Side-chain preferences at the interface between a nanobody and a DUF4327 protein

The starting design was a 120-residue nanobody modelled against a DUF4327 domain-containing protein from Moorena. It lay across a patch of helices and loops, touching the target with all three complementarity-determining regions (CDRs) and part of its framework.

Target sequence: MTQTVTHPMVKLQRHVRSLAESKIIKPSDSLWKIALLYGDEWSYWKQELTEFGFTMQDPISDLLAVEAWDEE

Starting nanobody: EVQLVESGGGLVQPGGSLTLSCAASGSISSILATAWYRQAPGKKRELVAGINPGGSTLYMDSVKGRFTISRDNAKNSVYLQMNSLRAEDTAVYYCAAYVQYGRGPPSDYWGQGTLVTVSS

Predicted starting complex, target first:
């Protein structure tokens, strides 16, 4: 058994983690900073985040703490 | 609904300064953040700076130290002070407001844009 299923939200997590490691954002910042950074591309991600119960006021650390996403 | 009106664009020489204003009206109590974006001809619209109602800010590296975003809650306005302007700052500047009601889906609203030209 060698295959892992990569949920689309994993791509967002990876990019956001990279932004935090580069100190462009802090994990204690709110998700609205991610919305700003994604600009025109945010329309896609805002729907996905809302479906998983996130709000723009939630801390970035909450997004980064998700270890598994439901495969649907 | 939120309406945004930008003003303050114009022609300026390199090294000059300009202040952009973004006046918000309508259902403004749910604005989570306000930002300035810019778009040069043939390029993708890019973030410049953002601010939330509490005064927390975000700046892109290309403008850090030269641009300052600020807000005046009494006037429901956000400002972008642009100093040490360069030719590469030439663009149409857009104000955007990000709004969310409770846990509902967020919405974004955009102004019409104001042109900044930096040319000698």
């Amino acid at each position: 058994m060698t295959q892992t299923v990569t949920h689309p939200m994993v791509k967002l997590q990876r990019h956001v983690r990279s932004l935090a490691e580069s100190k462009i954002i802090k994990p204690s910042d709110s998700l609205w900073k991610i919305a700003l950074l994604y600009g025109d591309e945010w329309s896609y991600w805002k729907q996905e985040l809302t479906e998983f119960g996130f709000t723009m006021q939630d801390p970035i650390s909450d997004l980064l703490a998700v270890e598994a996403w439901d495969e649907e | 609904e939120v309406q945004l009106v930008e003003s303050g664009g114009g022609l300026v020489q390199p090294g000059g300064s300009l202040t952009l204003s973004c006046a918000a009206s309508g259902s403004i109590s749910s604005i989570l953040a306000t930002a300035w974006y810019r778009q040069a001809p043939g390029k993708k619209r890019e973030l410049v700076a953002g601010i939330n109602p509490g005064g927390s800010t975000l700046y892109m590296d290309s403008v850090k130290g030269r641009f300052t975003i600020s807000r005046d809650n009494a006037k429901n306005s956000v400002y972008l002070q642009m100093n040490s302007l360069r030719a590469e700052d030439t663009a149409v500047y857009y104000c955007a407001a990000y709004v969310q009601y409770g846990r509902g889906p967020p919405s974004d609203y955009w102004g019409q844009g104001t042109l900044v030209t930096v040319s000698s």

Residues are numbered sequentially along each chain, not by an antibody scheme. The binder's framework residues Y37, L47 and M60, with L58 of CDR2, covered the target's helical L36 and L37, while binder A33 and N52 met target W32. CDR3 reached the target's W42, K46 and the loop from G53 to M56. All structures and binding outcomes here were predicted by computer, not measured. Each mutant was made from the best design so far, the incumbent, and compared with it.

The first mutant combined S56R, Y98V and D108G, and the predicted advantage went to the incumbent. Binder S56 had only grazed target W32 and K33, but in CDR3, Y98 had rested on target A35, L36 and W42, and D108 had formed a salt bridge with target K46. The mutant could not be placed reliably. Losing the ring or the charge pair may have mattered, but the edits were not separable.

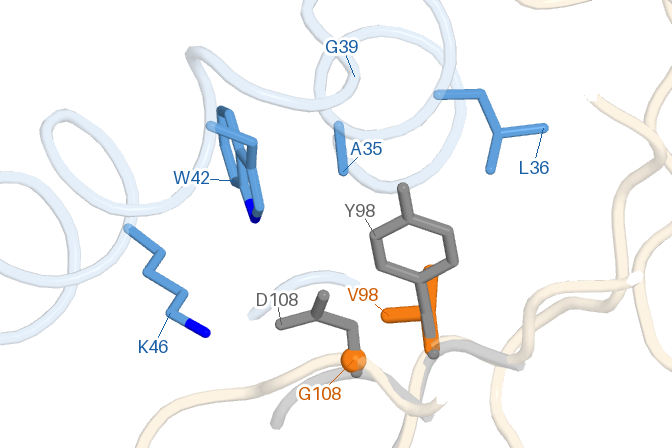
Y98V and D108G overlaid on the earlier pose near target L36, W42 and K46, with old side chains gray, new ones orange and target residues blue. These views use one predicted model apiece and draw its polar contacts as dashes; the text follows the consensus of the predictions, so the two can differ.

Compared with the incumbent, the binder carrying P106F showed a gain in predicted affinity. This CDR3 proline had touched target K46 and M56, with a backbone hydrogen bond to K46. Phenylalanine spread across target W42, K46, L49, F54, T55 and M56, and the backbone bond moved to target T50. Binder Q100 gained a bond to the backbone of target F54, while binder T57 lost one to target K33. Burying the ring probably helped, and P106F was carried forward.

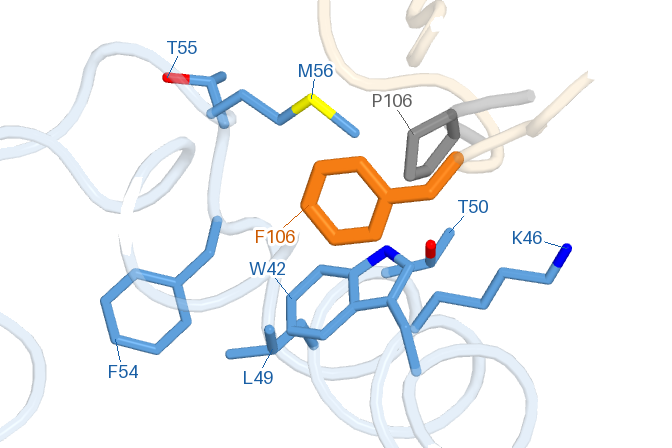
P106F among target W42, K46, L49, F54 and M56.

Taken alone, Q100R was expected to bind far less tightly than the incumbent. The CDR3 glutamine had lain against target T55 and hydrogen-bonded to the backbone of F54 and M56. With arginine, no dependable pose emerged, suggesting that a longer, charged group could not replace the amide against this loop.

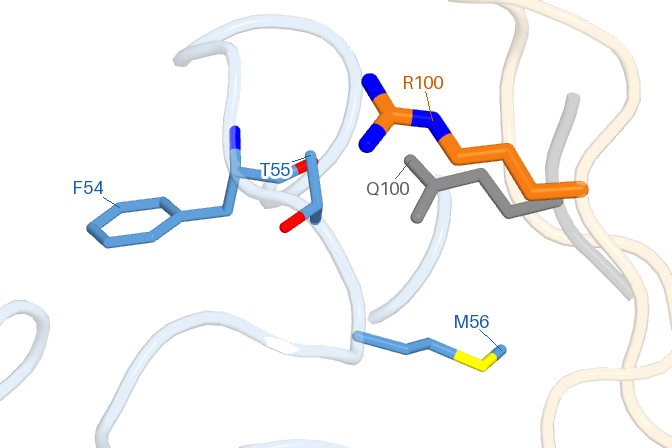
Q100R overlaid on the earlier pose beside target F54, T55 and M56.

With I51F, L58D and Y98E, modelled binding heavily favored the incumbent. Binder I51 had scarcely reached target W32, whereas L58 had covered target L37 and Y98 had met target A35, L36, W42 and M56. The mutant's placement was uncertain, plausibly because carboxylates are costly to bury against such nonpolar surfaces.

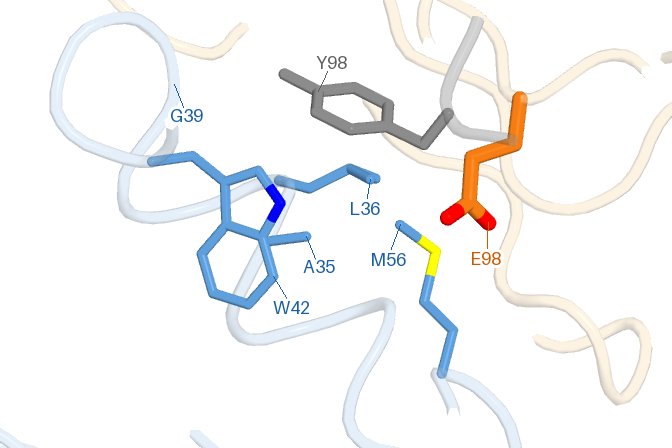
Y98E overlaid on the earlier pose near target A35, L36, W42 and M56.

The binder carrying L32V, Q100R and F106P showed a large loss of predicted affinity. The edits shortened a CDR1 residue touching target M56, replaced the amide bonded to the target's loop and removed the ring beside it. No convincing complex resulted. Q100R had done similar harm alone, so little could be inferred about the valine.

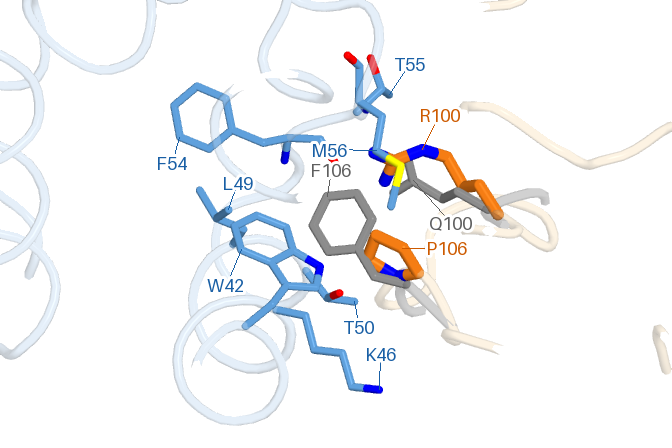
F106P and Q100R overlaid on the earlier pose near target K46, F54, T55 and M56.

The G50N and F106H mutant was expected to bind much more weakly than the incumbent. Binder G50, in CDR2, had just brushed target L36, and F106 had occupied the largely nonpolar patch around target L49 and F54. The mutant had no well-defined pose, perhaps through crowding at the former site or added polarity at the latter.

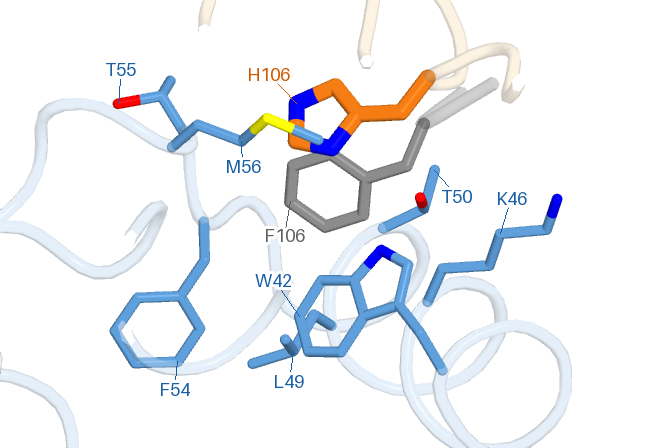
F106H overlaid on the earlier pose among target W42, L49, F54 and M56.

For G104R with F106P, the predicted advantage again lay with the incumbent. Binder residue 104, in CDR3, only skimmed target T50 as either glycine or arginine. Proline returned to its smaller footprint on target K46 and M56, while binder Y98 lost target M56 and Q100 lost its bond to target F54. This looked like a reversal of the earlier gain.

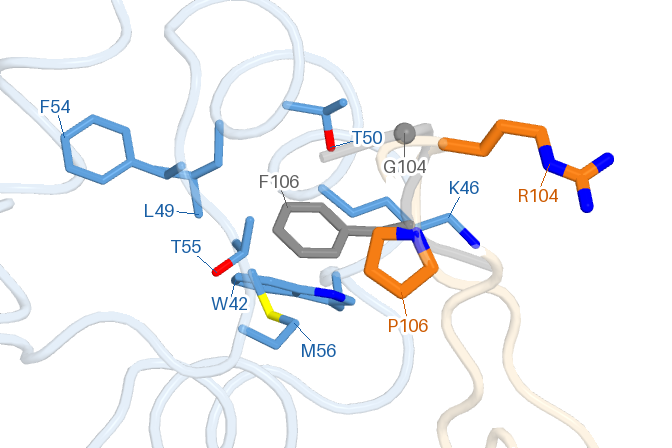
F106P and G104R near target K46, T50, F54 and M56.

Relative to the incumbent, Y98F showed essentially no change in computed affinity. Phenylalanine retained target A35, L36 and M56 but lost W42, and binder W110 picked up target D40. The tyrosine hydroxyl thus seemed dispensable, although the edit was not retained.

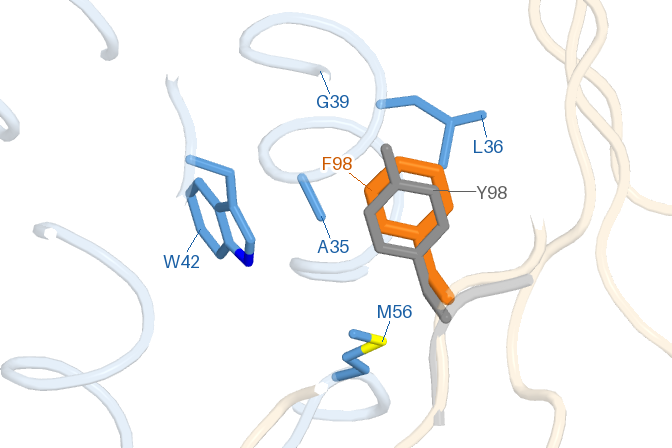
Y98F beside target A35, L36, W42 and M56.

On its own, R103S was predicted to bind less tightly than the incumbent. The CDR3 arginine had leaned on target T55 and hydrogen-bonded to the backbone of G53, whereas serine made only glancing contact with target T50. Binder Y98 and Q100 also lost contacts, so the long side chain may have steadied CDR3 as a whole.

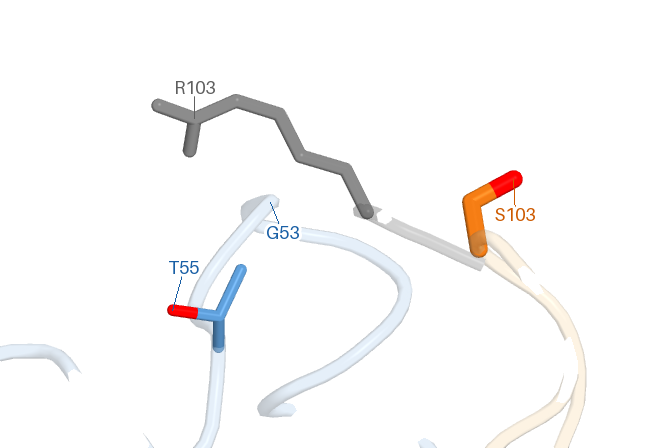
R103S beside target G53 and T55.

Setting G50R and Y98D against the incumbent gave the incumbent a large predicted advantage. A bulky residue replaced the glycine beside target L36, and a short acid replaced the ring on target A35, L36, W42 and M56. Either crowding or a buried negative charge could explain why no reliable arrangement was found.

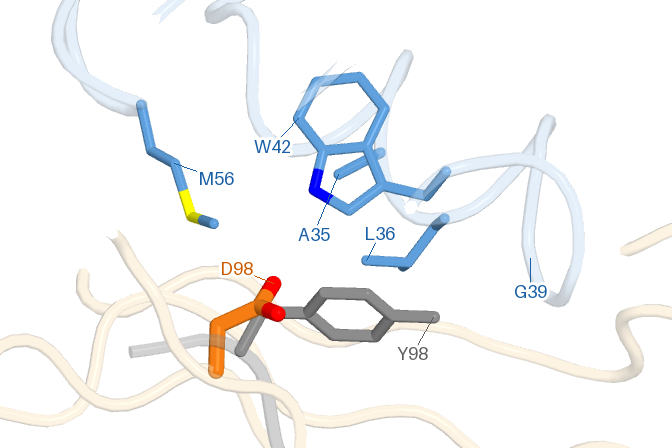
Y98D overlaid on the earlier pose near target A35, L36, W42 and M56.

The binder carrying L32I, S56E and F106P showed a large gain in predicted affinity. Where binder L32 had touched only target M56, isoleucine also reached W32 and Q57. In CDR2, glutamate replaced a marginal serine, lying against target W32 and K33 and forming a salt bridge with K33, despite the like charge of target D29 nearby. Proline kept only target K46. Since phenylalanine had earlier outperformed proline, the new contacts around target W32 probably outweighed its removal, although no edit was isolated. This mutant became the incumbent.

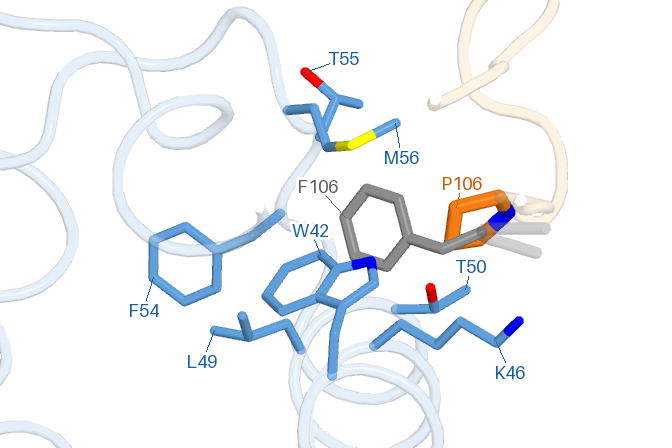
F106P among target W42, K46, L49, F54 and M56.

Together, N52D and S107R were expected to weaken binding greatly. Binder residue 52 still rested on target W32, and residue 107 remained at the fringe of target K46. Elsewhere, binder I32, Y37 and Y98 lost their packing on target W32, L36 and A35, respectively. Contacts at the edited sites did not explain so large a loss.

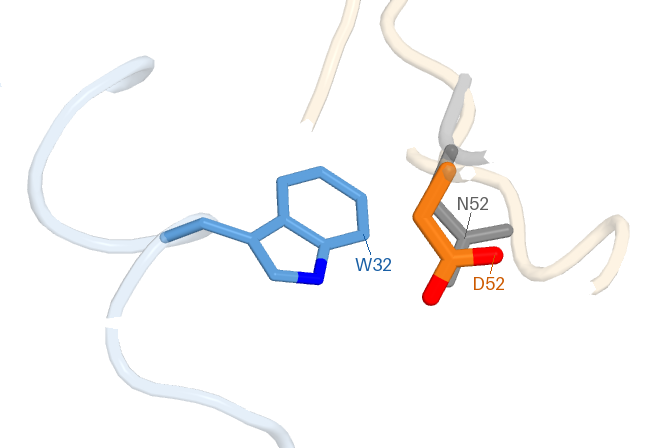
N52D beside target W32.

For D108L, predicted binding strongly favored the incumbent. Leucine gave up the salt bridge to target K46 and touched target G39 instead. Binder Y98 gained hydrogen bonds to the target backbone, but binder I32 lost target W32 and Q57. As a single edit, it suggested that the charge pair was an important anchor.

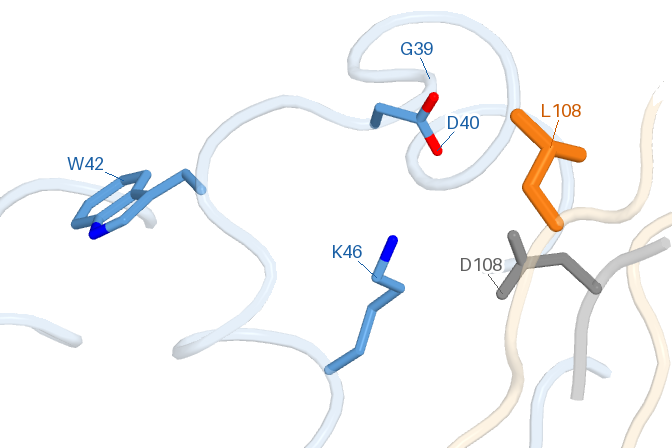
D108L near target G39, D40, W42 and K46.

Compared with the incumbent, G50M showed a steep fall in computed affinity. Glycine had made little contact with target L36, yet methionine left the binder without a credible pose. Consistent with the earlier mutants bearing asparagine or arginine here, the absence of a side chain probably left room for the target helix.

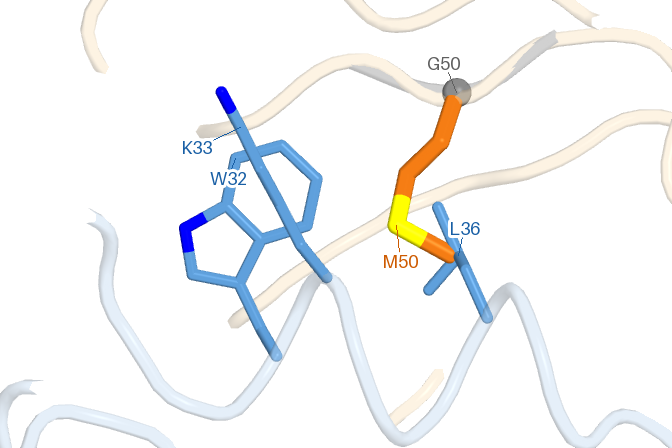
G50M overlaid on the earlier pose near target W32, K33 and L36.

Taken alone, E56R was expected to bind far less tightly than the incumbent. The reversal removed the salt-bridge partner of target K33 and introduced a like charge, and the complex could no longer be modelled with confidence. Any attraction to target D29 apparently did not compensate.

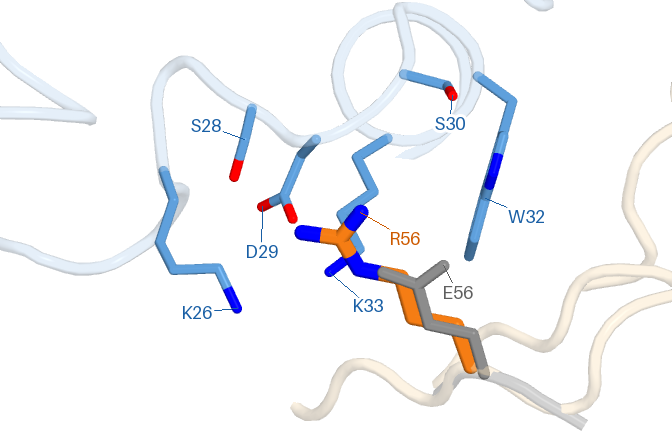
E56R overlaid on the earlier pose near target D29, W32 and K33.

With N52D, E56D and Y98L, the predicted advantage went to the incumbent. Binder D52 added a hydrogen bond to its contact with target W32, and D56 kept the salt bridge to target K33 but no longer packed against it. Leucine at 98 touched target W32 and M56, abandoning A35, L36 and W42. The shorter side chains may have covered the helix less well.

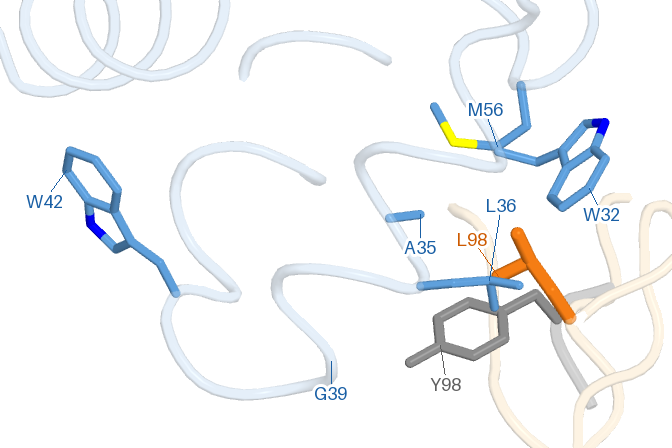
Y98L among target W32, A35, L36, W42 and M56.

The binder carrying S30G and Y98R showed a gain in modelled affinity. Binder residue 30, in CDR1, had no persistent target contact before or after. Arginine at 98 preserved the tyrosine's packing on target A35, L36, W42 and M56 and added hydrogen bonds to the backbone of target A35 and G39. Its aliphatic stem and hydrogen-donating tip plausibly suited this site, although an indirect effect of glycine could not be excluded. Both edits were carried forward.

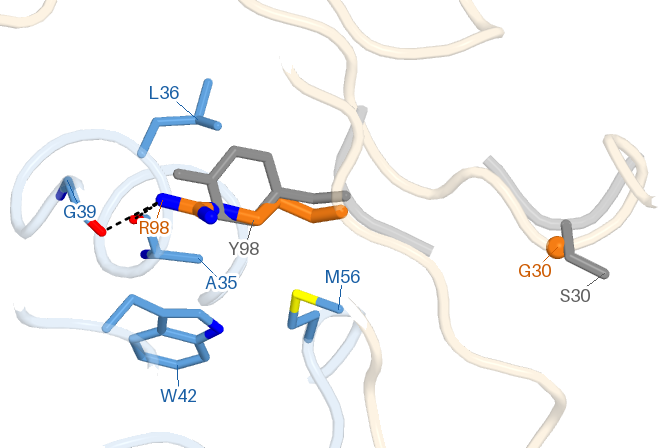
Y98R and S30G, with target A35, L36, G39, W42 and M56.

The I32Y and D108R mutant was predicted to bind much less tightly than the incumbent. Tyrosine kept target W32 and M56, exchanged Q57 for K46 and hydrogen-bonded to W42, while residue 108 switched its salt bridge from target K46 to D40. The binder shifted, and its A33 and Y37 lost their packing on target L36. The new contacts apparently could not repay that displacement.

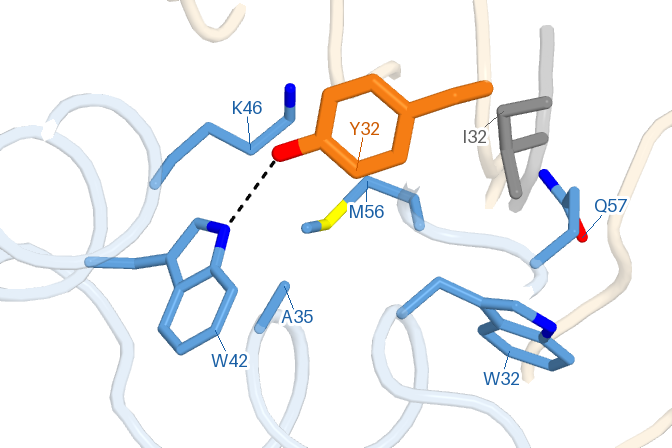
I32Y among target W32, W42, K46, M56 and Q57.

For L58Q, computed binding favored the incumbent by a wide margin. The CDR2 leucine had lain against target K33 and L37, and with glutamine no trustworthy pose was obtained. A polar amide of similar size was presumably a poor cover for this nonpolar surface.

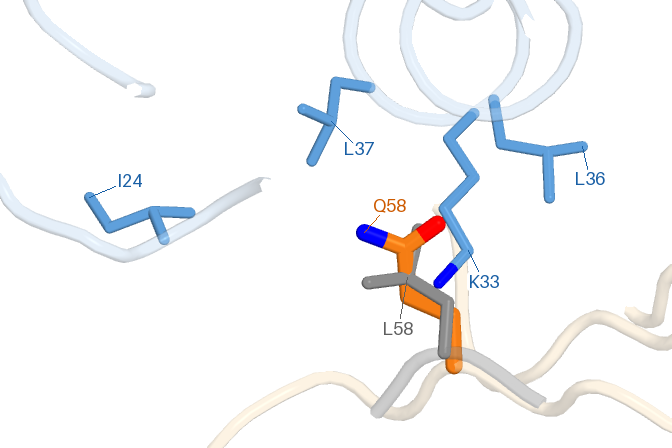
L58Q overlaid on the earlier pose near target K33, L36 and L37.

The best design overall therefore carried S30G, L32I, S56E and Y98R, with position 106 back at its original proline. Its interface was modelled with confidence, and its predicted binding was far better than that of the starting design.

Final nanobody: EVQLVESGGGLVQPGGSLTLSCAASGSISGIIATAWYRQAPGKKRELVAGINPGGETLYMDSVKGRFTISRDNAKNSVYLQMNSLRAEDTAVYYCAARVQYGRGPPSDYWGQGTLVTVSS

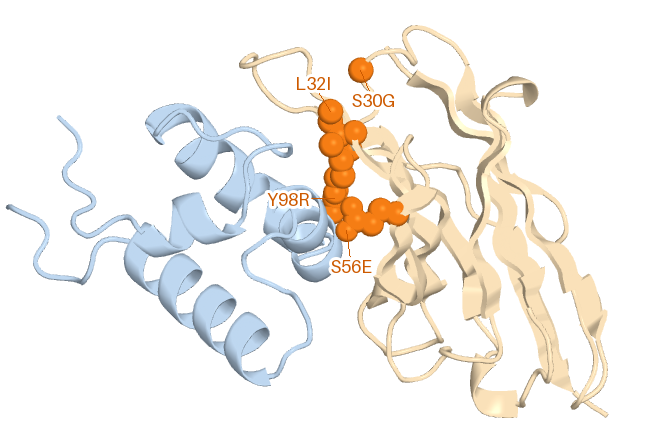
The final complex, with the target pale blue, the binder pale orange and side chains that differ from the start as orange spheres.

The predictions favored a binder that covered the target's W32, L36, L37 and M56 with largely nonpolar packing and paired the flanking lysines with acids, binder E56 with target K33 and binder D108 with target K46. They favored leucine at binder position 58, glycine at 50 and, in combination with other edits, isoleucine at 32. Binder position 98 suited a large side chain, either an aromatic ring or, in the best design, an arginine that also bonded to the target backbone. Binder Q100 and R103 supplied hydrogen bonds to the target's G53 to M56 loop. Phenylalanine at binder position 106 helped in the starting background but was not required.

The changes to avoid, on these predictions, were removal or reversal of the two acidic charges, bulk at binder position 50, polarity at 58, arginine at 100 and shortening of 103. Acids at binder positions 52 and 98, and smaller aliphatic residues at 98, appeared only in mutants predicted to bind more weakly, although always alongside other edits.